The target is Sporulation initiation factor Spo0A C-terminal domain-containing protein, from unclassified Faecalibacterium.

Target sequence: MDKKNVLLDILRPFGIVSQYAGCAQLIRAVELTLENPDAIQAVHKQIYAVIAKEYGIQPKSVESNIRTVSAVAWATDPVRLKKVAGFSLHGQPSAVEFIEIFSNYMQRKDMKETVHS

Starting nanobody, numbered sequentially along the chain: QVQLVESGGGLVQAGGSLRLSCAASGRTSSIILLGWFRQAPGKERDIVAAITLIVRKLYYADSVKGRFTISRDNAKNTVYLQMNSLKPEDTAVYYCNAIENDPSRGLLYESWGQGTQVTVSS

Predicted complex (target, then binder):
């Protein structure tokens, strides 16, 4: 299963396209979290710094790019974003929360497919 | 990046109205979101209302629905927040926010105004 294409399909209704660097960086952050769930506990070192090196930018720019995409998603369709999250969101997610929303979504989707077999 | 200047804040009695303005200048053609956030003392900055320009949606926080109206003057690159039926809990510093797309770099830029104080007395 191509996790990138699944994530892009989820993001499209929010007006978030692959051209946005924050979109690509969010997808990469979700991949890192799925590979190593403990990475989200040390997000600066295990996620932002890793992506920053790949893109030749600063770790705080990675966080900012992801946070900015979360703002667009929340303002565009907060009801849909709450459904993807599966928990109560009372405002725009932080960058960490936004990564967790999509990593948890991907895990739930995989668990559903396993249970049905 | 764009520059944002807010105006229209002040002191008002509960039940009153204020109209906030935010003038965007500089490279404004790349803006994909214009919005208002507020920060009350001891609280985090929260989104109040926004206009998304790609999908043309209006967003309002639940606490302001039916009382606040966001609008835009396309010709002047100005966004407004009409605040009616004001309550003491609306007291905060209100910030204008813009998100730009820079397609040559694939980056989104977030810009903030300096903020304007709104105080609602009982």
């Amino acid at each position: 299963m191509d996790k990138k294409n699944v994530l892009l399909d989820i993001l499209r209704p929010f007006g978030i396209v692959s051209q946005y660097a924050g979109c690509a960086q969010l997808i990469r952050a979700v991949e890192l979290t799925l590979e190593n769930p403990d990475a989200i506990q040390a997000v600066h070192k295990q996620i932002y710094a890793v992506i920053a090196k790949e893109y030749g930018i600063q770790p705080k720019s990675v966080e900012s790019n992801i946070r900015t995409v979360s703002a667009v998603a929340w303002a565009t369709d907060p009801v849909r974003l709450k459904k993807v999250a599966g928990f109560s969101l009372h405002g725009q997610p932080s960058a960490v929360e936004f990564i967790e929303i999509f990593s948890n979504y991907m895990q739930r989707k995989d668990m559903k497919e396993t249970v049905h077999s | 990046q764009v520059q944002l200047v807010e105006s229209g804040g002040g002191l008002v009695q509960a039940g009153g109205s204020l109209r906030l303005s935010c003038a965007a200048s500089g490279r404004t053609s790349s803006i994909i979101l214009l919005g208002w956030f507020r920060q009350a003392p001891g609280k985090e900055r929260d989104i109040v209302a926004a206009i998304t320009l790609i999908v043309r949606k209006l967003y309002y926080a639940d606490s302001v629905k039916g009382r606040f109206t966001i609008s835009r003057d396309n010709a002047k690159n100005t966004v407004y927040l009409q605040m009616n039926s004001l309550k003491p809990e609306d007291t905060a510093v209100y910030y204008c926010n813009a998100i730009e797309n820079d397609p040559s770099r694939g980056l989104l830029y977030e810009s903030w105004g300096q903020g304007t104080q709104v105080t609602v007395s009982s």

All structures and effects on binding described here are computed predictions, not measurements.

The first variant carries N101Q in CDR3, where the binder's Asn101 rests against target Tyr20. It comes out behind the starting design in the prediction. No reliable binding pose emerges, and the extra methylene may make the side chain too long for this spot.

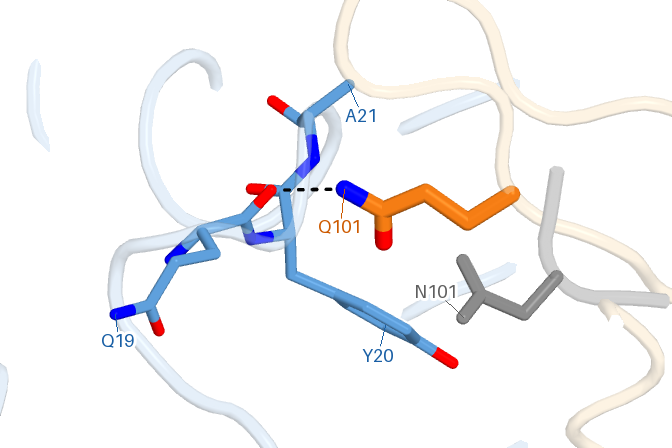
N101Q beside target Gln19, Tyr20 and Ala21, with the old side chain gray, the new one orange and target residues blue. Each close-up shows one of several predicted models, with close polar atoms joined by dashes; a bond that most other predictions lack is treated as absent in the text.

L33V+V55T+L107F edits all three loops. Binder Leu33 (CDR1) contacts target Val72, Val55 (CDR2) contacts target Thr76, and Leu107 (CDR3) grazes target Ala21 and Asn65. The calculation disfavors the variant and leaves its placement uncertain. Valine may fall short of Val72, but the three effects cannot be separated.

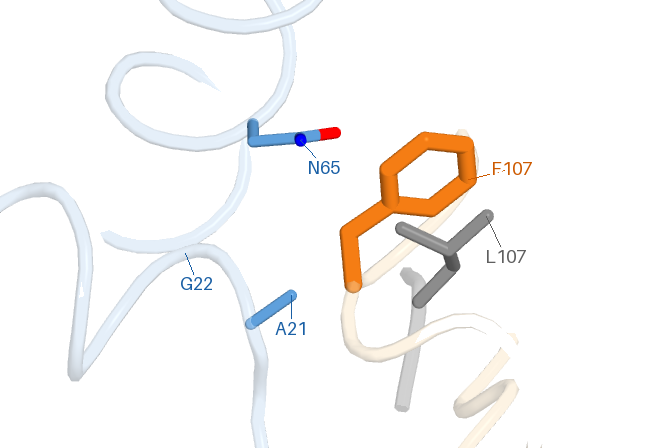
L107F near target Ala21, Gly22 and Asn65, overlaid on the earlier pose.

In I32W+K57R, the binder's Ile32 (CDR1) starts against target Tyr20, and its Lys57 (CDR2) only brushes target Thr76 and Asp77. The pair is predicted to be tolerated, with no clear gain, so the starting design remains the running best. The pose is too uncertain to show how either larger side chain fits.

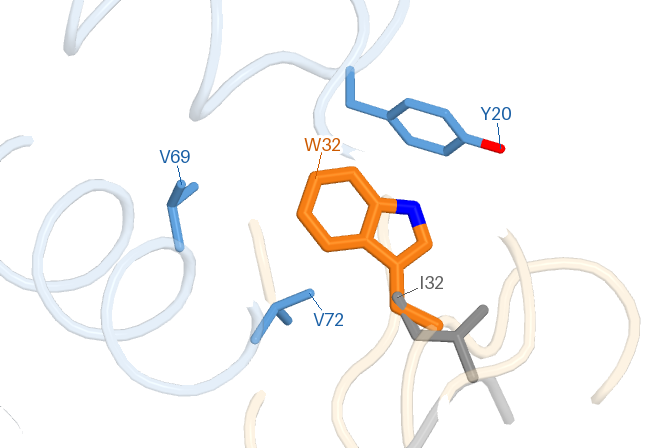
I32W with target Tyr20, Val69 and Val72.

Y59L replaces a CDR2 tyrosine that hydrogen-bonds to target Trp74 and lies against Trp74, Ala75 and Pro78. This variant is expected to be a weaker binder. It has no dependable pose, plausibly because leucine is shorter and cannot form the hydrogen bond.

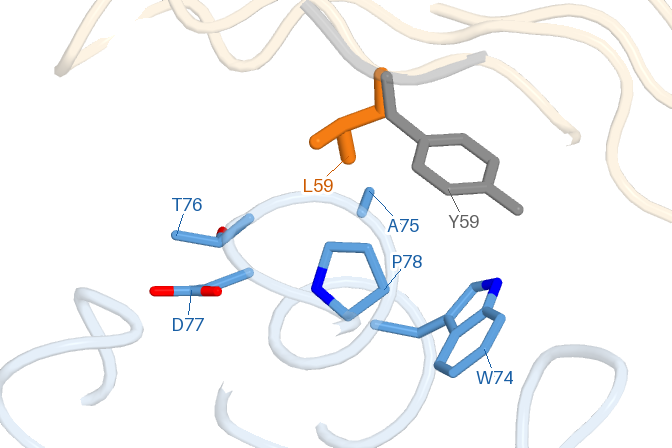
Y59L near target Trp74 through Pro78, overlaid on the earlier pose.

K57Q+N101S+E110D alters the binder's peripheral Lys57, its Asn101 against target Tyr20, and its Glu110 (CDR3), which forms a salt bridge with target Arg67. The combination is predicted to be damaging, and its binding mode is unresolved. Aspartate keeps the charge but may not reach Arg67, although either other edit could be responsible.

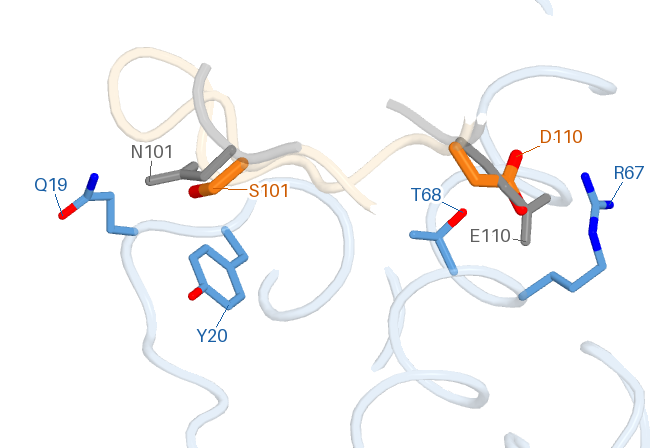
E110D and N101S with target Gln19, Tyr20, Arg67 and Thr68, overlaid on the earlier pose.

I99D changes a CDR3 isoleucine seated on Thr68 and Val72 of a target helix. The variant falls behind in the prediction, without a settled pose. A carboxylate is costly to remove from water, and this largely nonpolar patch probably offers little in return.

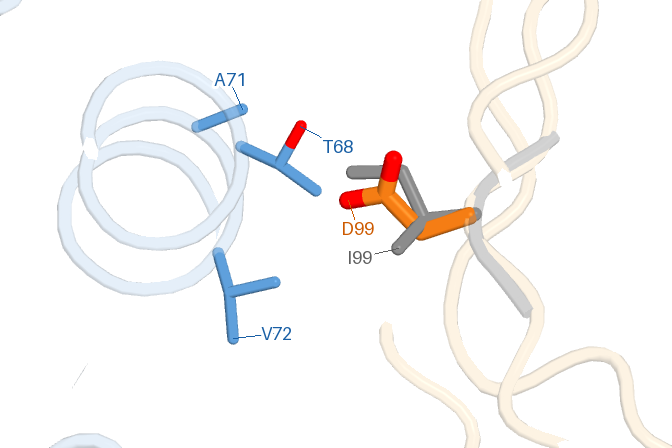
I99D near target Thr68, Ala71 and Val72, overlaid on the earlier pose.

I32M+L33R+L107V changes the CDR1 residues touching target Tyr20 and Val72, along with the binder's lightly engaged Leu107. Weaker binding is expected, and no credible pose is found. A charged arginine beside Val72 is a possible cause, though it is not tested alone.

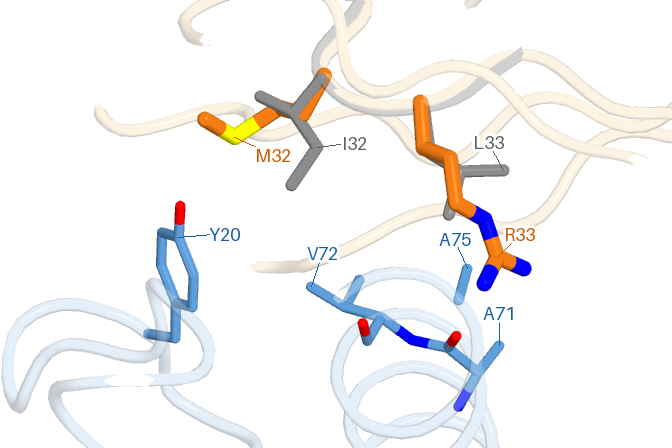
L33R and I32M with target Tyr20, Ala71, Val72 and Ala75, overlaid on the earlier pose.

I54M+Y59L+N101V replaces binder Ile54 (CDR2), which skims target Gly15 and Tyr20, together with Tyr59 at target Trp74 and Asn101 at target Tyr20. It is disfavored by the calculation and again lacks a trustworthy pose. Y59L is unfavorable alone, and the added edits do not rescue it.

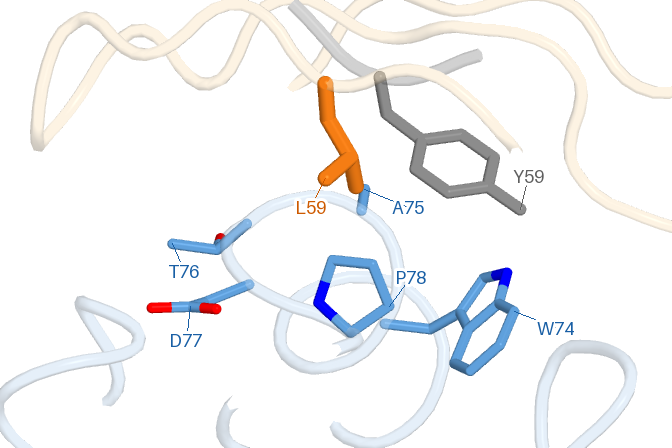
Y59L with target Trp74 through Pro78.

Y59R is a single edit to the binder tyrosine that meets target Trp74, Ala75 and Pro78. It comes out far ahead in the prediction and becomes the running best. Arg59 hydrogen-bonds to the backbone of target Trp74 and Ala75 while lying against Ala75 and Pro78. These residues sit near a helix end, where exposed carbonyls likely suit a long, positively charged donor, which leucine cannot provide.

The interface also shifts. Binder Ile47 (framework) gains contact with target Ala75 and binder Ile54 with target Gly15, while binder Thr52 leaves Ala75 and hydrogen-bonds to target Thr76. Binder Val55 loses Thr76, and binder Gly106 loses its backbone bond to target Ala21.

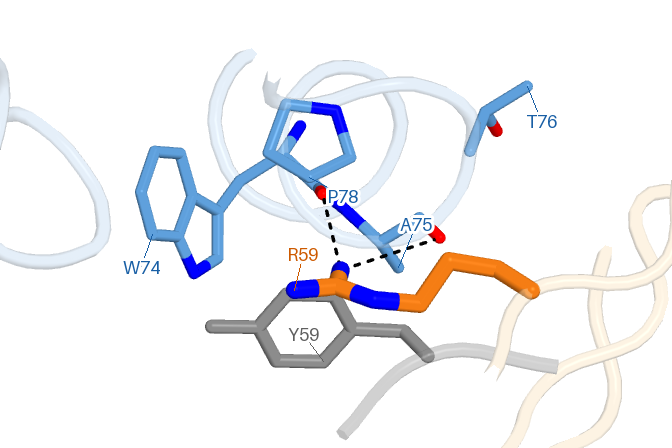
Y59R with target Trp74, Ala75, Thr76 and Pro78.

On this background, V55E+G106N+L108N replaces binder Val55, now against target Gly15, and two CDR3 residues whose backbones hydrogen-bond to target Asn65, with Leu108 also touching target Thr68. The calculation favors the variant, and all three edits are carried forward. Binder Glu55 still touches Gly15, and the bonds to Asn65 and contact with Thr68 persist. Binder Asn106 adds a backbone bond to target Gln25, rests against target Tyr55 and bonds to its backbone, while binder Asn108 bonds to the backbone of target Gly22. Elsewhere, binder Arg59 gains contact with target Thr76 as Thr52 loses its bond there. The richer hydrogen bonding may explain the gain, but no edit is isolated.

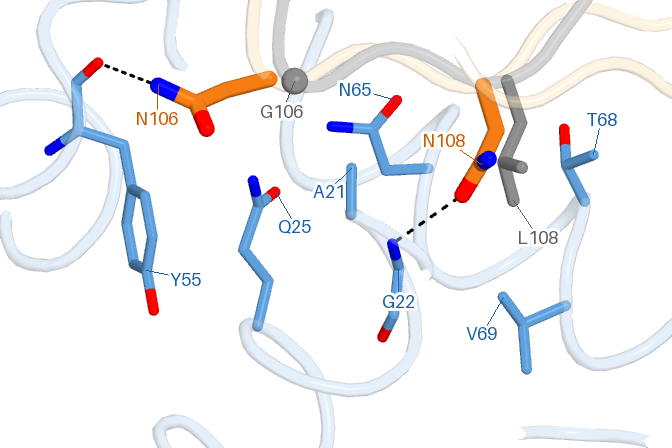
L108N and G106N with target Ala21, Gly22, Gln25, Tyr55, Asn65, Thr68 and Val69.

S30D+T52I edits binder Ser30 (CDR1), which has no lasting target contact, and Thr52 (CDR2), which leans on target Thr76. The variant is expected to be a stronger binder and becomes the running best. Binder Asp30 makes no stable contact either, and Ile52 stays against Thr76, perhaps covering its methyl group better. Binder Ile32 gains target Val72, while binder Glu55 loses target Gly15 and Arg59 loses Thr76. Which edit matters is unresolved.

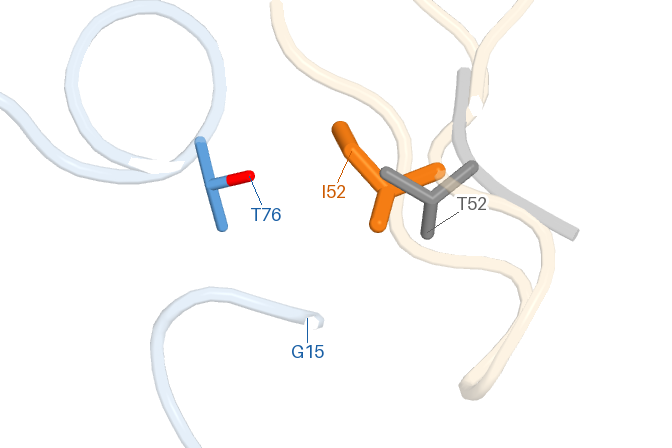
T52I with target Gly15 and Thr76.

I32R replaces the binder isoleucine that now spans target Tyr20 and Val72. The edit is predicted to be severely damaging. Arg32 keeps Tyr20 but not Val72. Binder Ile54 and Asn108 gain contact with Tyr20, and Asn108 with target Ala21, but binder Glu55 loses a salt bridge to target Arg12, and Arg59 loses its bond to the target's Trp74 backbone. Because the variant containing tryptophan here is tolerated, charge is a likelier problem than size.

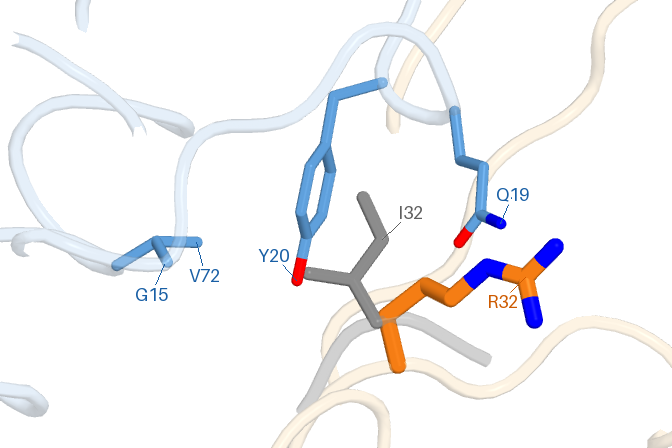
I32R with target Gly15, Gln19, Tyr20 and Val72.

I99Q+N108L+Y109T changes three CDR3 residues: Ile99 on target Thr68 and Val72, Asn108 bonded to target Gly22 and Asn65, and Tyr109, which only grazes Thr68. It finishes far behind in the prediction, with no reliable pose. Glutamine, like aspartate, may be too polar for position 99, and leucine cannot make the side-chain bond to Gly22. Their separate effects are unknown.

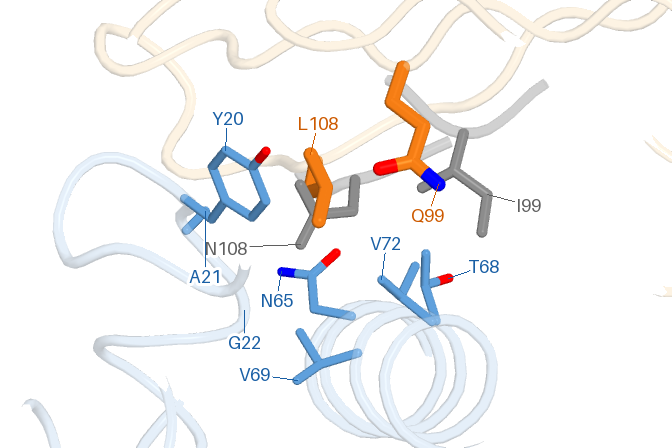
N108L and I99Q with target Tyr20, Ala21, Gly22, Asn65, Thr68, Val69 and Val72.

L107A trims a CDR3 leucine in marginal contact with target Ala21, Ile57, Ser61 and Asn65. The prediction is essentially unchanged, and the running best keeps leucine. Ala107 still brushes Ala21 and Asn65, suggesting that the larger side chain contributes little.

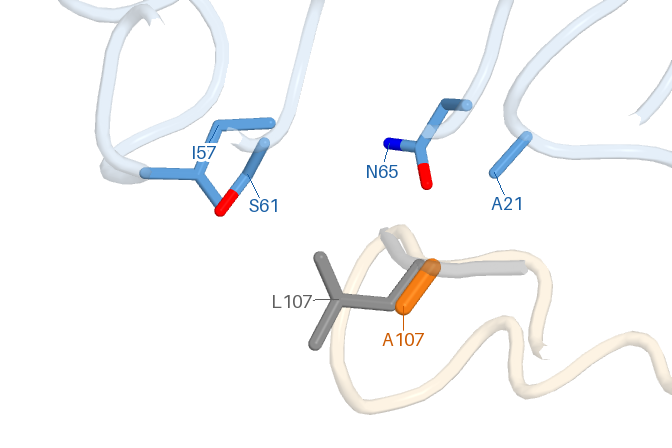
L107A with target Ala21, Ile57, Ser61 and Asn65.

L33Q+N108Q alters binder Leu33, against target Val72, and binder Asn108, which engages target Gly22, Asn65 and Thr68. The calculation strongly disfavors the pair and cannot place the nanobody reliably. Glutamine may be too polar at position 33, too long at position 108, or both.

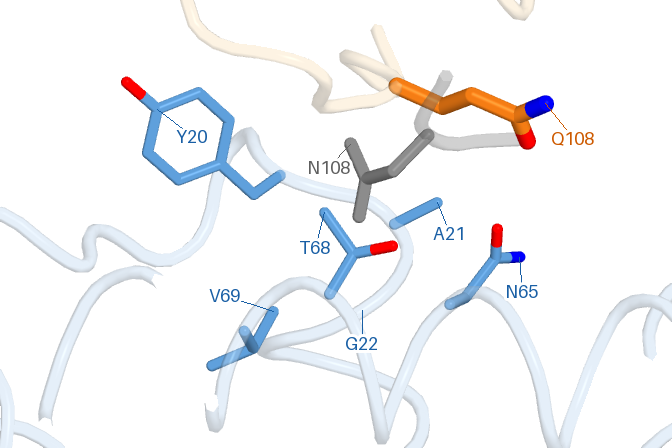
N108Q with target Tyr20, Ala21, Gly22, Asn65, Thr68 and Val69.

R59V+I99D replaces binder Arg59, bonded to the backbone of target Trp74 and Ala75, and binder Ile99, on target Thr68 and Val72. A much weaker binder is expected, and no stable pose is obtained. Valine cannot supply arginine's hydrogen bonds, and I99D is already unfavorable alone, so both may contribute.

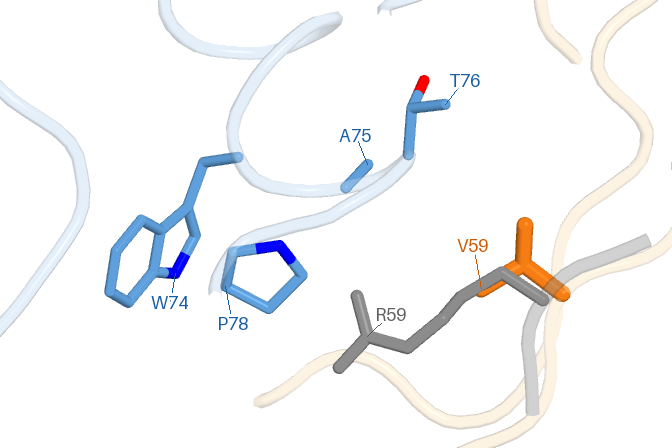
R59V with target Trp74, Ala75, Thr76 and Pro78, overlaid on the earlier pose.

The best design overall carries S30D+T52I+V55E+Y59R+G106N+L108N. It comes out far ahead of the start in the prediction, with a confidently modelled interface.

Final sequence: QVQLVESGGGLVQAGGSLRLSCAASGRTSDIILLGWFRQAPGKERDIVAAIILIERKLRYADSVKGRFTISRDNAKNTVYLQMNSLKPEDTAVYYCNAIENDPSRNLNYESWGQGTQVTVSS

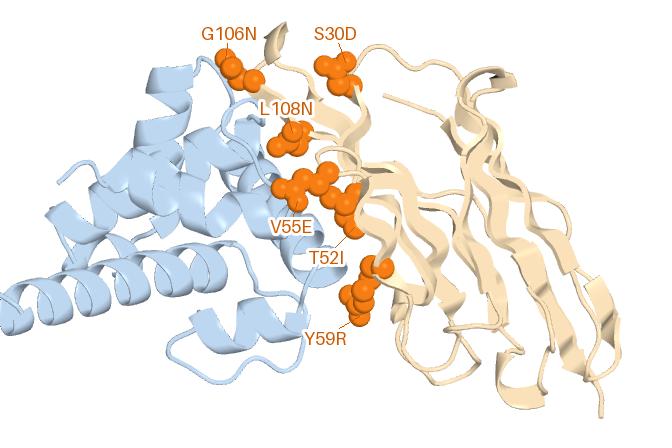
The final complex, with the target pale blue, the binder pale orange and side chains that differ from the start as orange spheres.

The predictions favor a binder with a nonpolar center surrounded by well-placed polar groups. Binder Ile32, Leu33 and Ile99 cover target Tyr20, Thr68 and Val72, while binder Ile47, Ile52 and Ile54 extend the nonpolar contact to target Ala75, Thr76, Gly15 and Val17. The best-supported single gain is arginine at binder position 59, bonding to the target's Trp74 and Ala75 backbone. In CDR3, asparagines at 101, 106 and 108 reach the target backbone at Gln19 and Ala21, at Tyr55, and at Gly22, respectively, though the last two are supported only by combined edits. Binder Glu55 and Glu110 pair with target Arg12 and Arg67, and position 107 can be small. The calculations argue against charge at binder positions 32 and 99, an aliphatic residue at 59 and glutamine at 101, and less conclusively against polar residues at 33 or replacing Asn108.